# Shaping an antibody against a bacterial DUF2274 protein

This site on a bacterial DUF2274 domain-containing protein mixes acidic and basic side chains with leucine, proline and aromatic rings. A binder has to cover the oily parts without cutting the nearby charges off from water or a polar partner.

Target sequence: MDVDETRPGEFRVTVSEGKSRSTHTVTVDPAYARRLGGDAVDAAALVRRSFEFLLEREPKESILGTFALPVIGRYFPEYEREIARRLGG

Starting antibody Fv: VH: EVQLLESGGGLVQPGGSLRLSCAASGFEFYKYGMNWVRQAPGKGLEWVSSIFWSGDDTYYADSLKGRFTISRDNSKNTLYLQMNSLRAEDTAVYYCARARFFYINIWGQGTLVTVSS VL: QSVLTQPPSASGTPGQRVTISCTGTSSINLDGEDVSWYQQLPGTAPKLLIYGNNPSPSGVPNRFSGSKSGTSASLAISGLRSEDFADYYCGTLDLTLFTRVFGGGTRLEIK

In silico complex, binder last:
Amino acid sequence: MDVDETRPGEFRVTVSEGKSRSTHTVTVDPAYARRLGGDAVDAAALVRRSFEFLLEREPKESILGTFALPVIGRYFPEYEREIARRLGG
Amino acid sequence: EVQLLESGGGLVQPGGSLRLSCAASGFEFYKYGMNWVRQAPGKGLEWVSSIFWSGDDTYYADSLKGRFTISRDNSKNTLYLQMNSLRAEDTAVYYCARARFFYINIWGQGTLVTVSS
Amino acid sequence: QSVLTQPPSASGTPGQRVTISCTGTSSINLDGEDVSWYQQLPGTAPKLLIYGNNPSPSGVPNRFSGSKSGTSASLAISGLRSEDFADYYCGTLDLTLFTRVFGGGTRLEIK
């Protein structure tokens, strides 16, 4: 999985599985990122951990093509708690 | 196994009210967004409403004009649709549906609502 | 109201390949939105068939596939069988409004 910041607060996530790949555009508000991971949070790492969380639960093809990061928590009640834990440990 | 079972359909007069229920089993209901989708006799599918896992985020088709209310009780694994000011065009089979992201992956069997004088 | 347009009917003979189109209107642009397909056998509830540009979800025969180009999406069915007689619907989610819309449906006849 590749996570590239294409412009400030916008990330391209590429997920490859054998010959198939999916591409996703994720936007991250800095205030939201700091709420989850603290003042020193790495937004690219937050996006990476978030896609690891999603891929444990969904195939890459089912994940939204374009979305803001907080949308994950609207679909998965455990998301924000789990991601904060994974960033801290 | 995952199941959705609708109930509460029946015959109702125009202007009346009806409450549909959907009993969910075989999965962790509180983790999923839920939808109502209807199908008038001989017609296509029409999305009615959706509700996110918390119960606080609700969305409705414009055609309902504020007459329907979606709700859920996560402690009872139950989805509801309160239908008020019913009209003949609301006659349809109403499906309970479980969604993830852009698609609906589980459908109930449906319950028939008939609005007729 | 946003509309997804599908041909009202399609037909084929056993073993043939058929495609069913789904086209957005000016009020819905499929470009940048994900599309799903549903099969409804006579007298039954719909079921999920395809999501996204995925050749086959788990439990769906790989002769069903989906594709999307521009404002149009297609469901392809190869190796047609008599059990494929059904209505097929496309659907999408508006990520800004979180509303859903379905196409009008396509009745597939197997001759």

Numbering is sequential along each chain and follows no antibody scheme. Every structure and binding outcome here is computed, and none is measured. Each variant is made from, and compared with, the baseline, meaning the best design so far.

## The heavy-chain loops

What happens with heavy-chain Trp53 to Gln and light-chain Gly32 to Asp? The tryptophan lies against target Arg74, Tyr75 and Pro77 and hydrogen-bonds to the backbone of Gly73 and Arg74, while the glycine has no regular partner.

The pair is predicted to weaken binding greatly, and no reliable complex emerges. Losing the broad indole ring is a plausible cause.

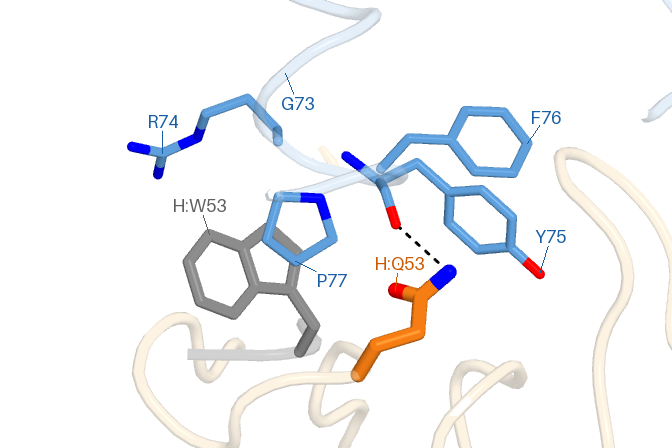
Heavy-chain Trp53 to Gln beside target Gly73 through Pro77, with the old side chain gray, the new one orange and target residues blue. Each close-up shows one of several predicted models, with close polar atoms joined by dashes; the text follows the consensus of the predictions, so the two can differ.

How do heavy-chain Lys31 to Met and Phe52 to Tyr fare? The lysine rests on target Pro77, and the phenylalanine on target Arg74 and Tyr75.

Binding is predicted to weaken sharply. Met31 only grazes target Tyr75. Tyr52 keeps the ring's contacts and adds a hydrogen bond to that tyrosine, but heavy-chain Trp53 loses its packing there. The new bond may come at the cost of the surrounding fit.

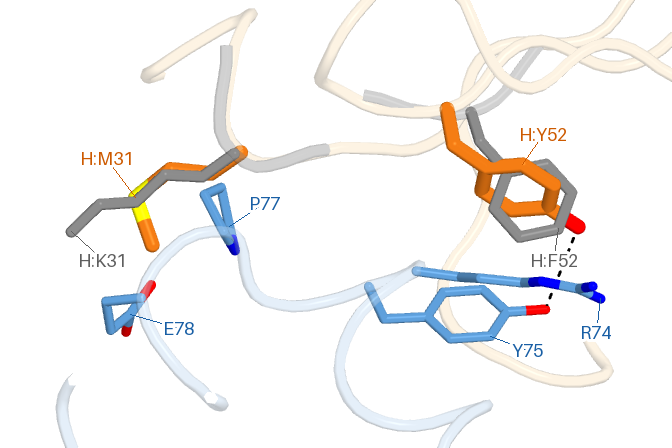
Heavy-chain Phe52 to Tyr and Lys31 to Met, near target Arg74, Tyr75 and Pro77.

What about heavy-chain Tyr30 to Gly with Phe101 to Ile? Tyr30 touches target Pro77, while Phe101, in CDR-H3, sits among target Glu58, Ser62, Ile63, Leu64, Tyr75 and Phe76.

This variant is predicted to weaken binding severely and has no dependable pose. Both edits remove a ring, so either could leave nonpolar surface uncovered.

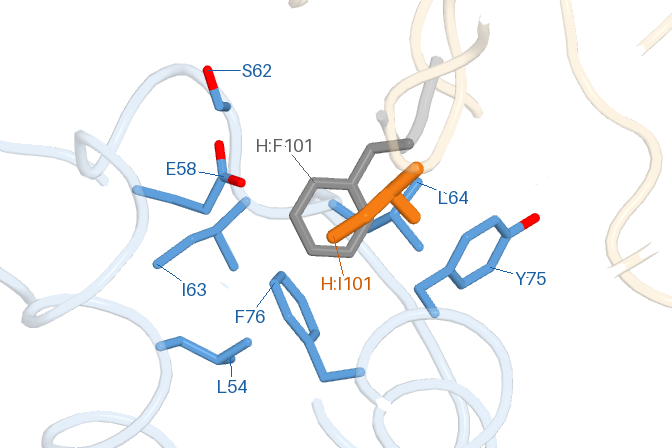
Heavy-chain Phe101 to Ile among target Ile63, Leu64, Tyr75 and Phe76.

What follows from heavy-chain Phe102 to Tyr and Tyr103 to Phe, plus light-chain Asn53 to Glu? Phe102 contacts target Ser62 and Leu64, and Tyr103 touches target Ser62 and hydrogen-bonds to Glu58. Asn53 makes no lasting contact.

The combination is predicted to strengthen binding, and all three edits enter the baseline. Tyr102 keeps its packing and gains a hydrogen bond to the backbone of target Glu61. Phe103 stays on target Ser62 without the bond to Glu58, and Glu53 brushes target Arg21. The new backbone bond may help, though its share cannot be separated.

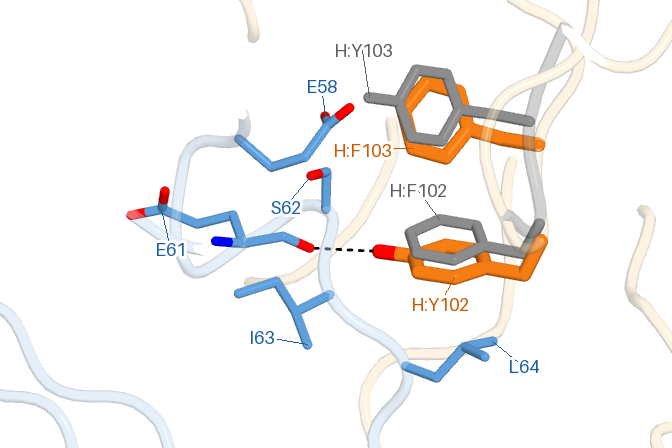
Heavy-chain Phe102 to Tyr and Tyr103 to Phe, with target Glu58, Glu61, Ser62 and Leu64.

How does the site respond to heavy-chain Trp53 to Arg and Phe103 to Arg, with light-chain Asp31 to Arg? Trp53 holds target Gly73, Arg74, Tyr75 and Pro77, Phe103 meets target Ser62, and Asp31 has no steady partner.

Predicted binding is about unchanged, so the baseline stays. Arg53 retains the backbone bond to target Gly73 and the contact with Pro77, Arg103 forms a salt bridge with target Glu58, and Arg31 remains unengaged. The added ion pair might offset the lost ring contacts.

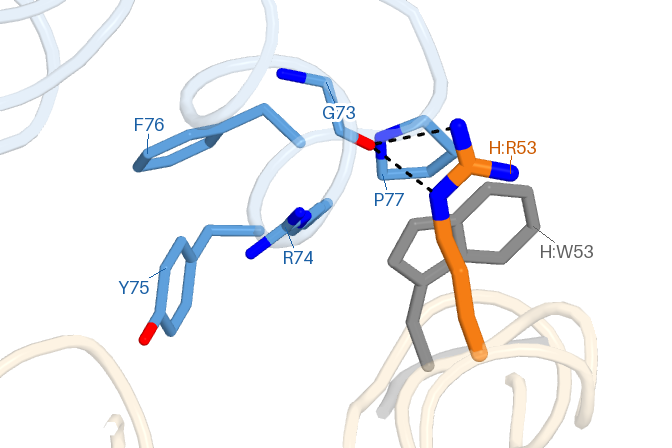
Heavy-chain Trp53 to Arg alongside target Gly73, Arg74, Tyr75 and Pro77.

## Around target Leu64, Arg74 and Tyr75

What comes of heavy-chain Phe101 to Leu and Tyr102 to Phe, with light-chain Phe98 to Leu? Phe101 occupies the patch around target Leu64, Tyr75 and Phe76. Tyr102 bonds to the backbone of target Glu61, and Phe98 leans on target Val71 and Arg74.

Together they are predicted to weaken binding greatly, leaving the antibody's placement uncertain. Two rings and a hydrogen bond disappear at once, and any of these losses could matter.

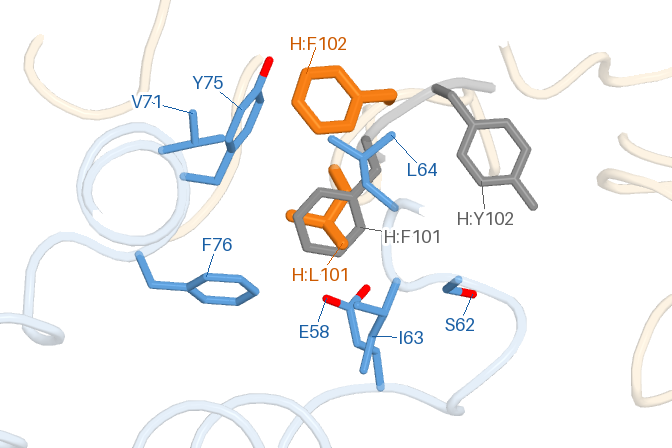
Heavy-chain Phe101 to Leu and Tyr102 to Phe, near target Ser62, Leu64, Tyr75 and Phe76.

And heavy-chain Phe52 to Ala with light-chain Gly52 to Lys? The ring covers target Arg74 and Tyr75, while the glycine just reaches target Glu61.

Binding is predicted to weaken drastically, with no trustworthy structure to inspect. Alanine probably leaves a gap, and lysine may crowd a spot that held no side chain.

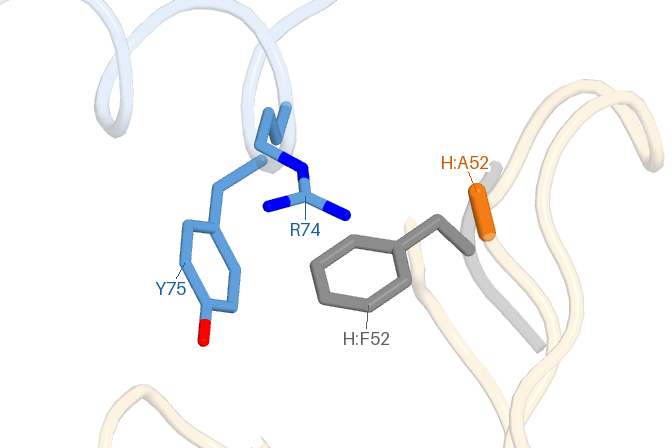
Heavy-chain Phe52 to Ala by target Arg74 and Tyr75, with the variant overlaid on the baseline pose.

What is the effect of heavy-chain Asp57 to Ser with light-chain Leu93 to Asp and Leu95 to Val? Asp57 forms a salt bridge with target Arg74. Leu93 skims target Leu64 and Tyr75, and Leu95 presses against Leu64.

These edits are predicted to weaken binding. Ser57 hardly reaches target Arg74 and Asp93 has no stable contact, although Val95 still meets target Leu64 and light-chain Asp34 joins it. The missing salt bridge is a likely cost, as is a new charge near oily surface.

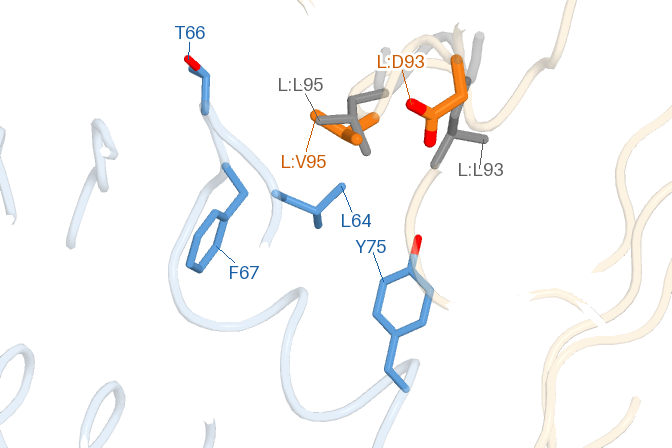
Light-chain Leu95 to Val and Leu93 to Asp, with target Leu64, Thr66, Phe67 and Tyr75.

Where do heavy-chain Trp53 to Phe and Tyr59 to Asp lead? Trp53 bonds to the target backbone at Gly73 and Arg74, and Tyr59 both touches and hydrogen-bonds to that arginine.

The variant is predicted to weaken binding. Phe53 lies on target Phe76 and Pro77, but its ring has no hydrogen-bond donor. Asp59 makes a salt bridge with target Arg74, which apparently does not repay the lost bonds and packing.

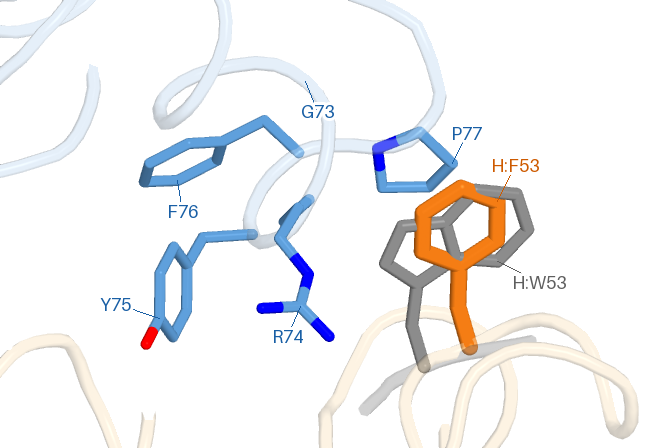
Heavy-chain Trp53 to Phe next to target Gly73 through Pro77.

What if heavy-chain Phe52 to Gly accompanies light-chain Asp34 to Gly? Phe52 rests against target Arg74 and Tyr75, and Asp34 hydrogen-bonds to the backbone of target Gly65.

Removing both side chains is predicted to weaken binding severely, and the model settles on no clear arrangement. Glycine can replace neither interaction and may also loosen the loops.

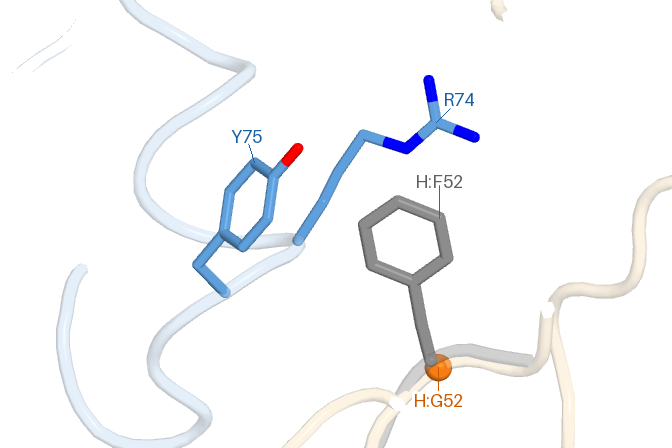
Heavy-chain Phe52 to Gly near target Arg74 and Tyr75, with the variant placed on the baseline pose.

## CDR-H3 and the neighboring loops

How do heavy-chain Arg100 to Tyr and Phe101 to Asn play out? Arg100 pairs with the charge of target Glu58 and touches Phe76, while Phe101 spans the adjacent patch, including target Ile63, Leu64 and Tyr75.

They are predicted to weaken binding greatly, and no convincing complex results. A broken salt bridge and a polar amide in oily surroundings could both contribute.

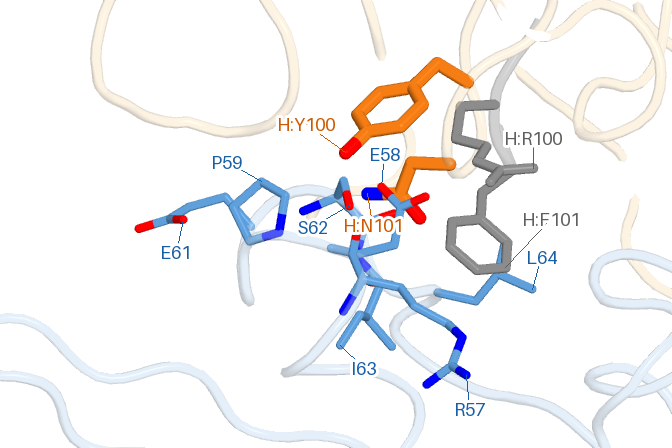
Heavy-chain Phe101 to Asn and Arg100 to Tyr, overlaid on the baseline pose near target Glu58, Ser62, Ile63 and Leu64.

What about heavy-chain Tyr102 to Asn with light-chain Asn29 to Glu and Glu53 to Trp? Tyr102 covers target Ser62 and Leu64 and bonds to the Glu61 backbone. Asn29 lightly touches target Thr66, as Glu53 does target Arg21.

Here binding is predicted to weaken. Neither Asn102 nor Glu29 holds a contact, and the new tryptophan merely grazes target Glu61. Asparagine seems too short to do the tyrosine's work.

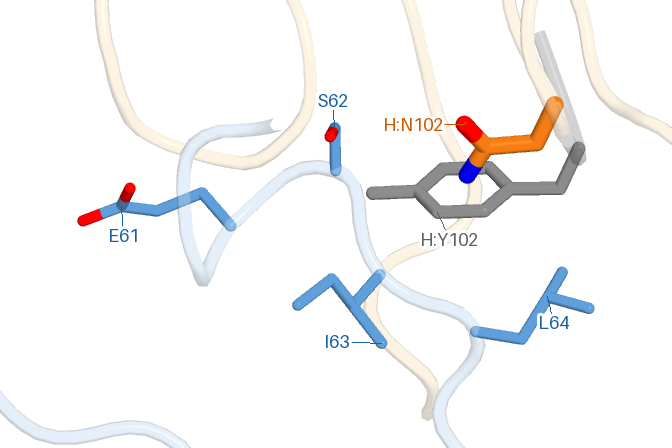
Heavy-chain Tyr102 to Asn opposite target Glu61 through Leu64.

How does heavy-chain Phe101 to Leu fare alongside light-chain Leu93 to Ile? The ring nestles among target Ile63, Leu64, Tyr75 and Phe76, while Leu93 sits at the fringe of target Leu64 and Tyr75.

Although both edits stay hydrophobic, they are predicted to weaken binding sharply, with no reliable pose. Every variant replacing Phe101 behaves this way, suggesting a need for its flat ring, though each also carries other edits.

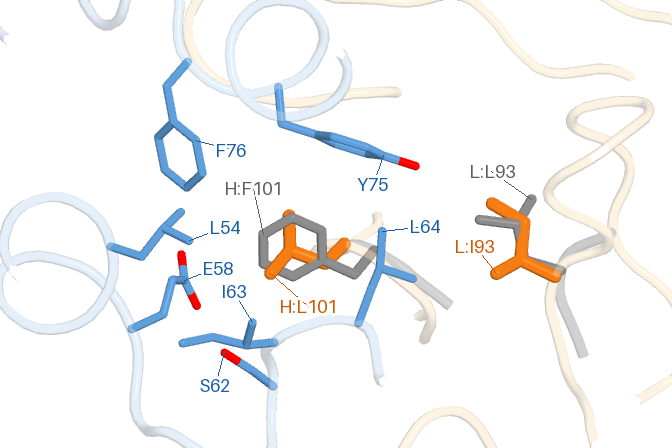
Heavy-chain Phe101 to Leu and light-chain Leu93 to Ile, with target Ile63, Leu64, Tyr75 and Phe76.

What do heavy-chain Phe52 to Asp and Tyr102 to Asn do together? The first ring contacts target Arg74 and Tyr75, and the second target Glu61, Ser62 and Leu64.

The pair is predicted to weaken binding greatly, and its contacts cannot be read with confidence. Any attraction between aspartate and target Arg74 seems insufficient to replace two rings.

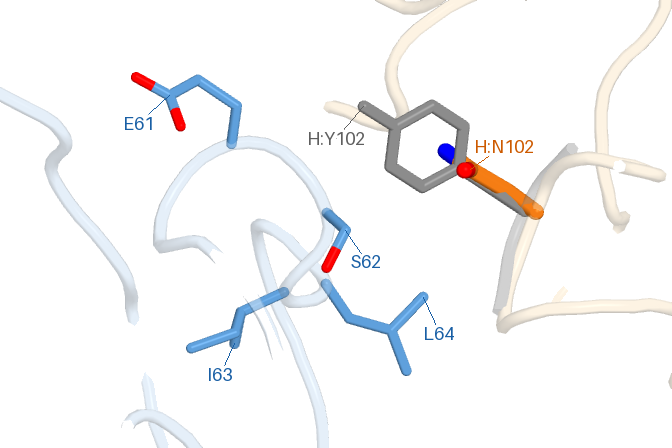
Heavy-chain Tyr102 to Asn beside target Glu61, Ser62, Ile63 and Leu64.

What results from light-chain Glu33 to Leu and Leu93 to Trp? Glu33 makes glancing contact with target Ser22, and Leu93 with target Leu64 and Tyr75.

These changes are predicted to weaken binding. Leu33 finds no consistent partner, and Trp93 only brushes target Tyr75. Such faint contacts do not explain the result.

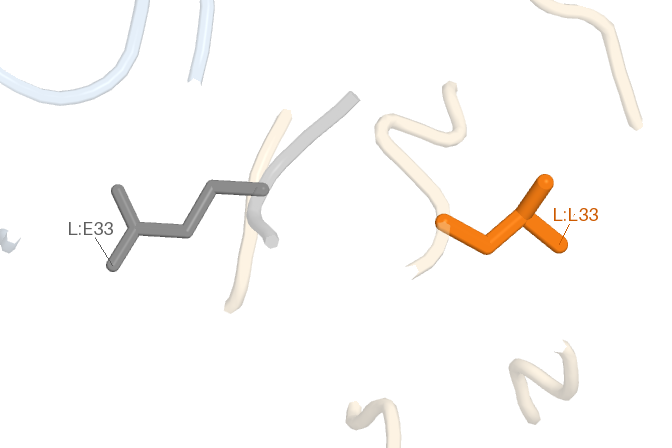
Light-chain Glu33 to Leu, with the old binder overlaid on the new pose and no target residue near enough to draw.

What happens with heavy-chain Phe103 to Ile and light-chain Gly32 to Asp? Phe103 sits against target Ser62, and Gly32 has no persistent contact.

This variant is predicted to strengthen binding greatly and becomes the baseline. Ile103 still touches target Ser62, while Asp32 finds no steady partner. Nearby, heavy-chain Phe101 trades contact with target Glu58 for Leu54, and light-chain Asp34 gains packing on target Leu64. The loops may seat better, but neither edit can take sole credit. Since Asp32 is tolerated here, heavy-chain Trp53 to Gln is the likelier cause of the first variant's loss.

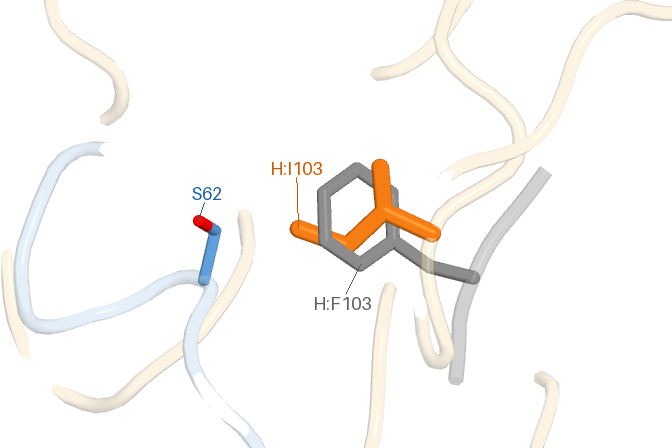
Heavy-chain Phe103 to Ile beside target Ser62.

## The whole interface

The best design carries heavy-chain Phe102 to Tyr and Tyr103 to Ile (by way of Phe), with light-chain Gly32 to Asp and Asn53 to Glu. It is predicted to bind far more strongly than the start, in a confidently modelled pose.

Final sequence: VH: EVQLLESGGGLVQPGGSLRLSCAASGFEFYKYGMNWVRQAPGKGLEWVSSIFWSGDDTYYADSLKGRFTISRDNSKNTLYLQMNSLRAEDTAVYYCARARFYIINIWGQGTLVTVSS VL: QSVLTQPPSASGTPGQRVTISCTGTSSINLDDEDVSWYQQLPGTAPKLLIYGENPSPSGVPNRFSGSKSGTSASLAISGLRSEDFADYYCGTLDLTLFTRVFGGGTRLEIK

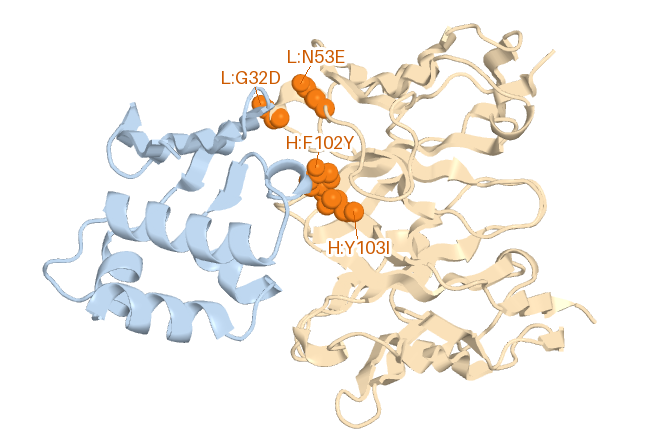
The final complex, with the target pale blue, the binder pale orange and side chains that differ from the start as orange spheres.

The predictions favor an aromatic heavy-chain core: Phe101 against target Leu54, Ile63, Leu64, Tyr75 and Phe76, and Phe52 against target Arg74 and Tyr75. Beside these, they favor rings that also donate hydrogen bonds to the target backbone, as heavy-chain Trp53 and Tyr102 do. Heavy-chain position 103 needs no ring and holds isoleucine in the best design.

Around the core, the favored designs keep heavy-chain Asp57 and Tyr59 on target Arg74, heavy-chain Arg100 on target Glu58, and light-chain Asp34 on the backbone of target Gly65. Because the edits come in groups, these preferences are inferences. The predictions argue against small or polar replacements for the core rings, against assuming that an aliphatic side chain can stand in for heavy-chain Phe101, and against giving up existing packing to gain a hydrogen bond or salt bridge.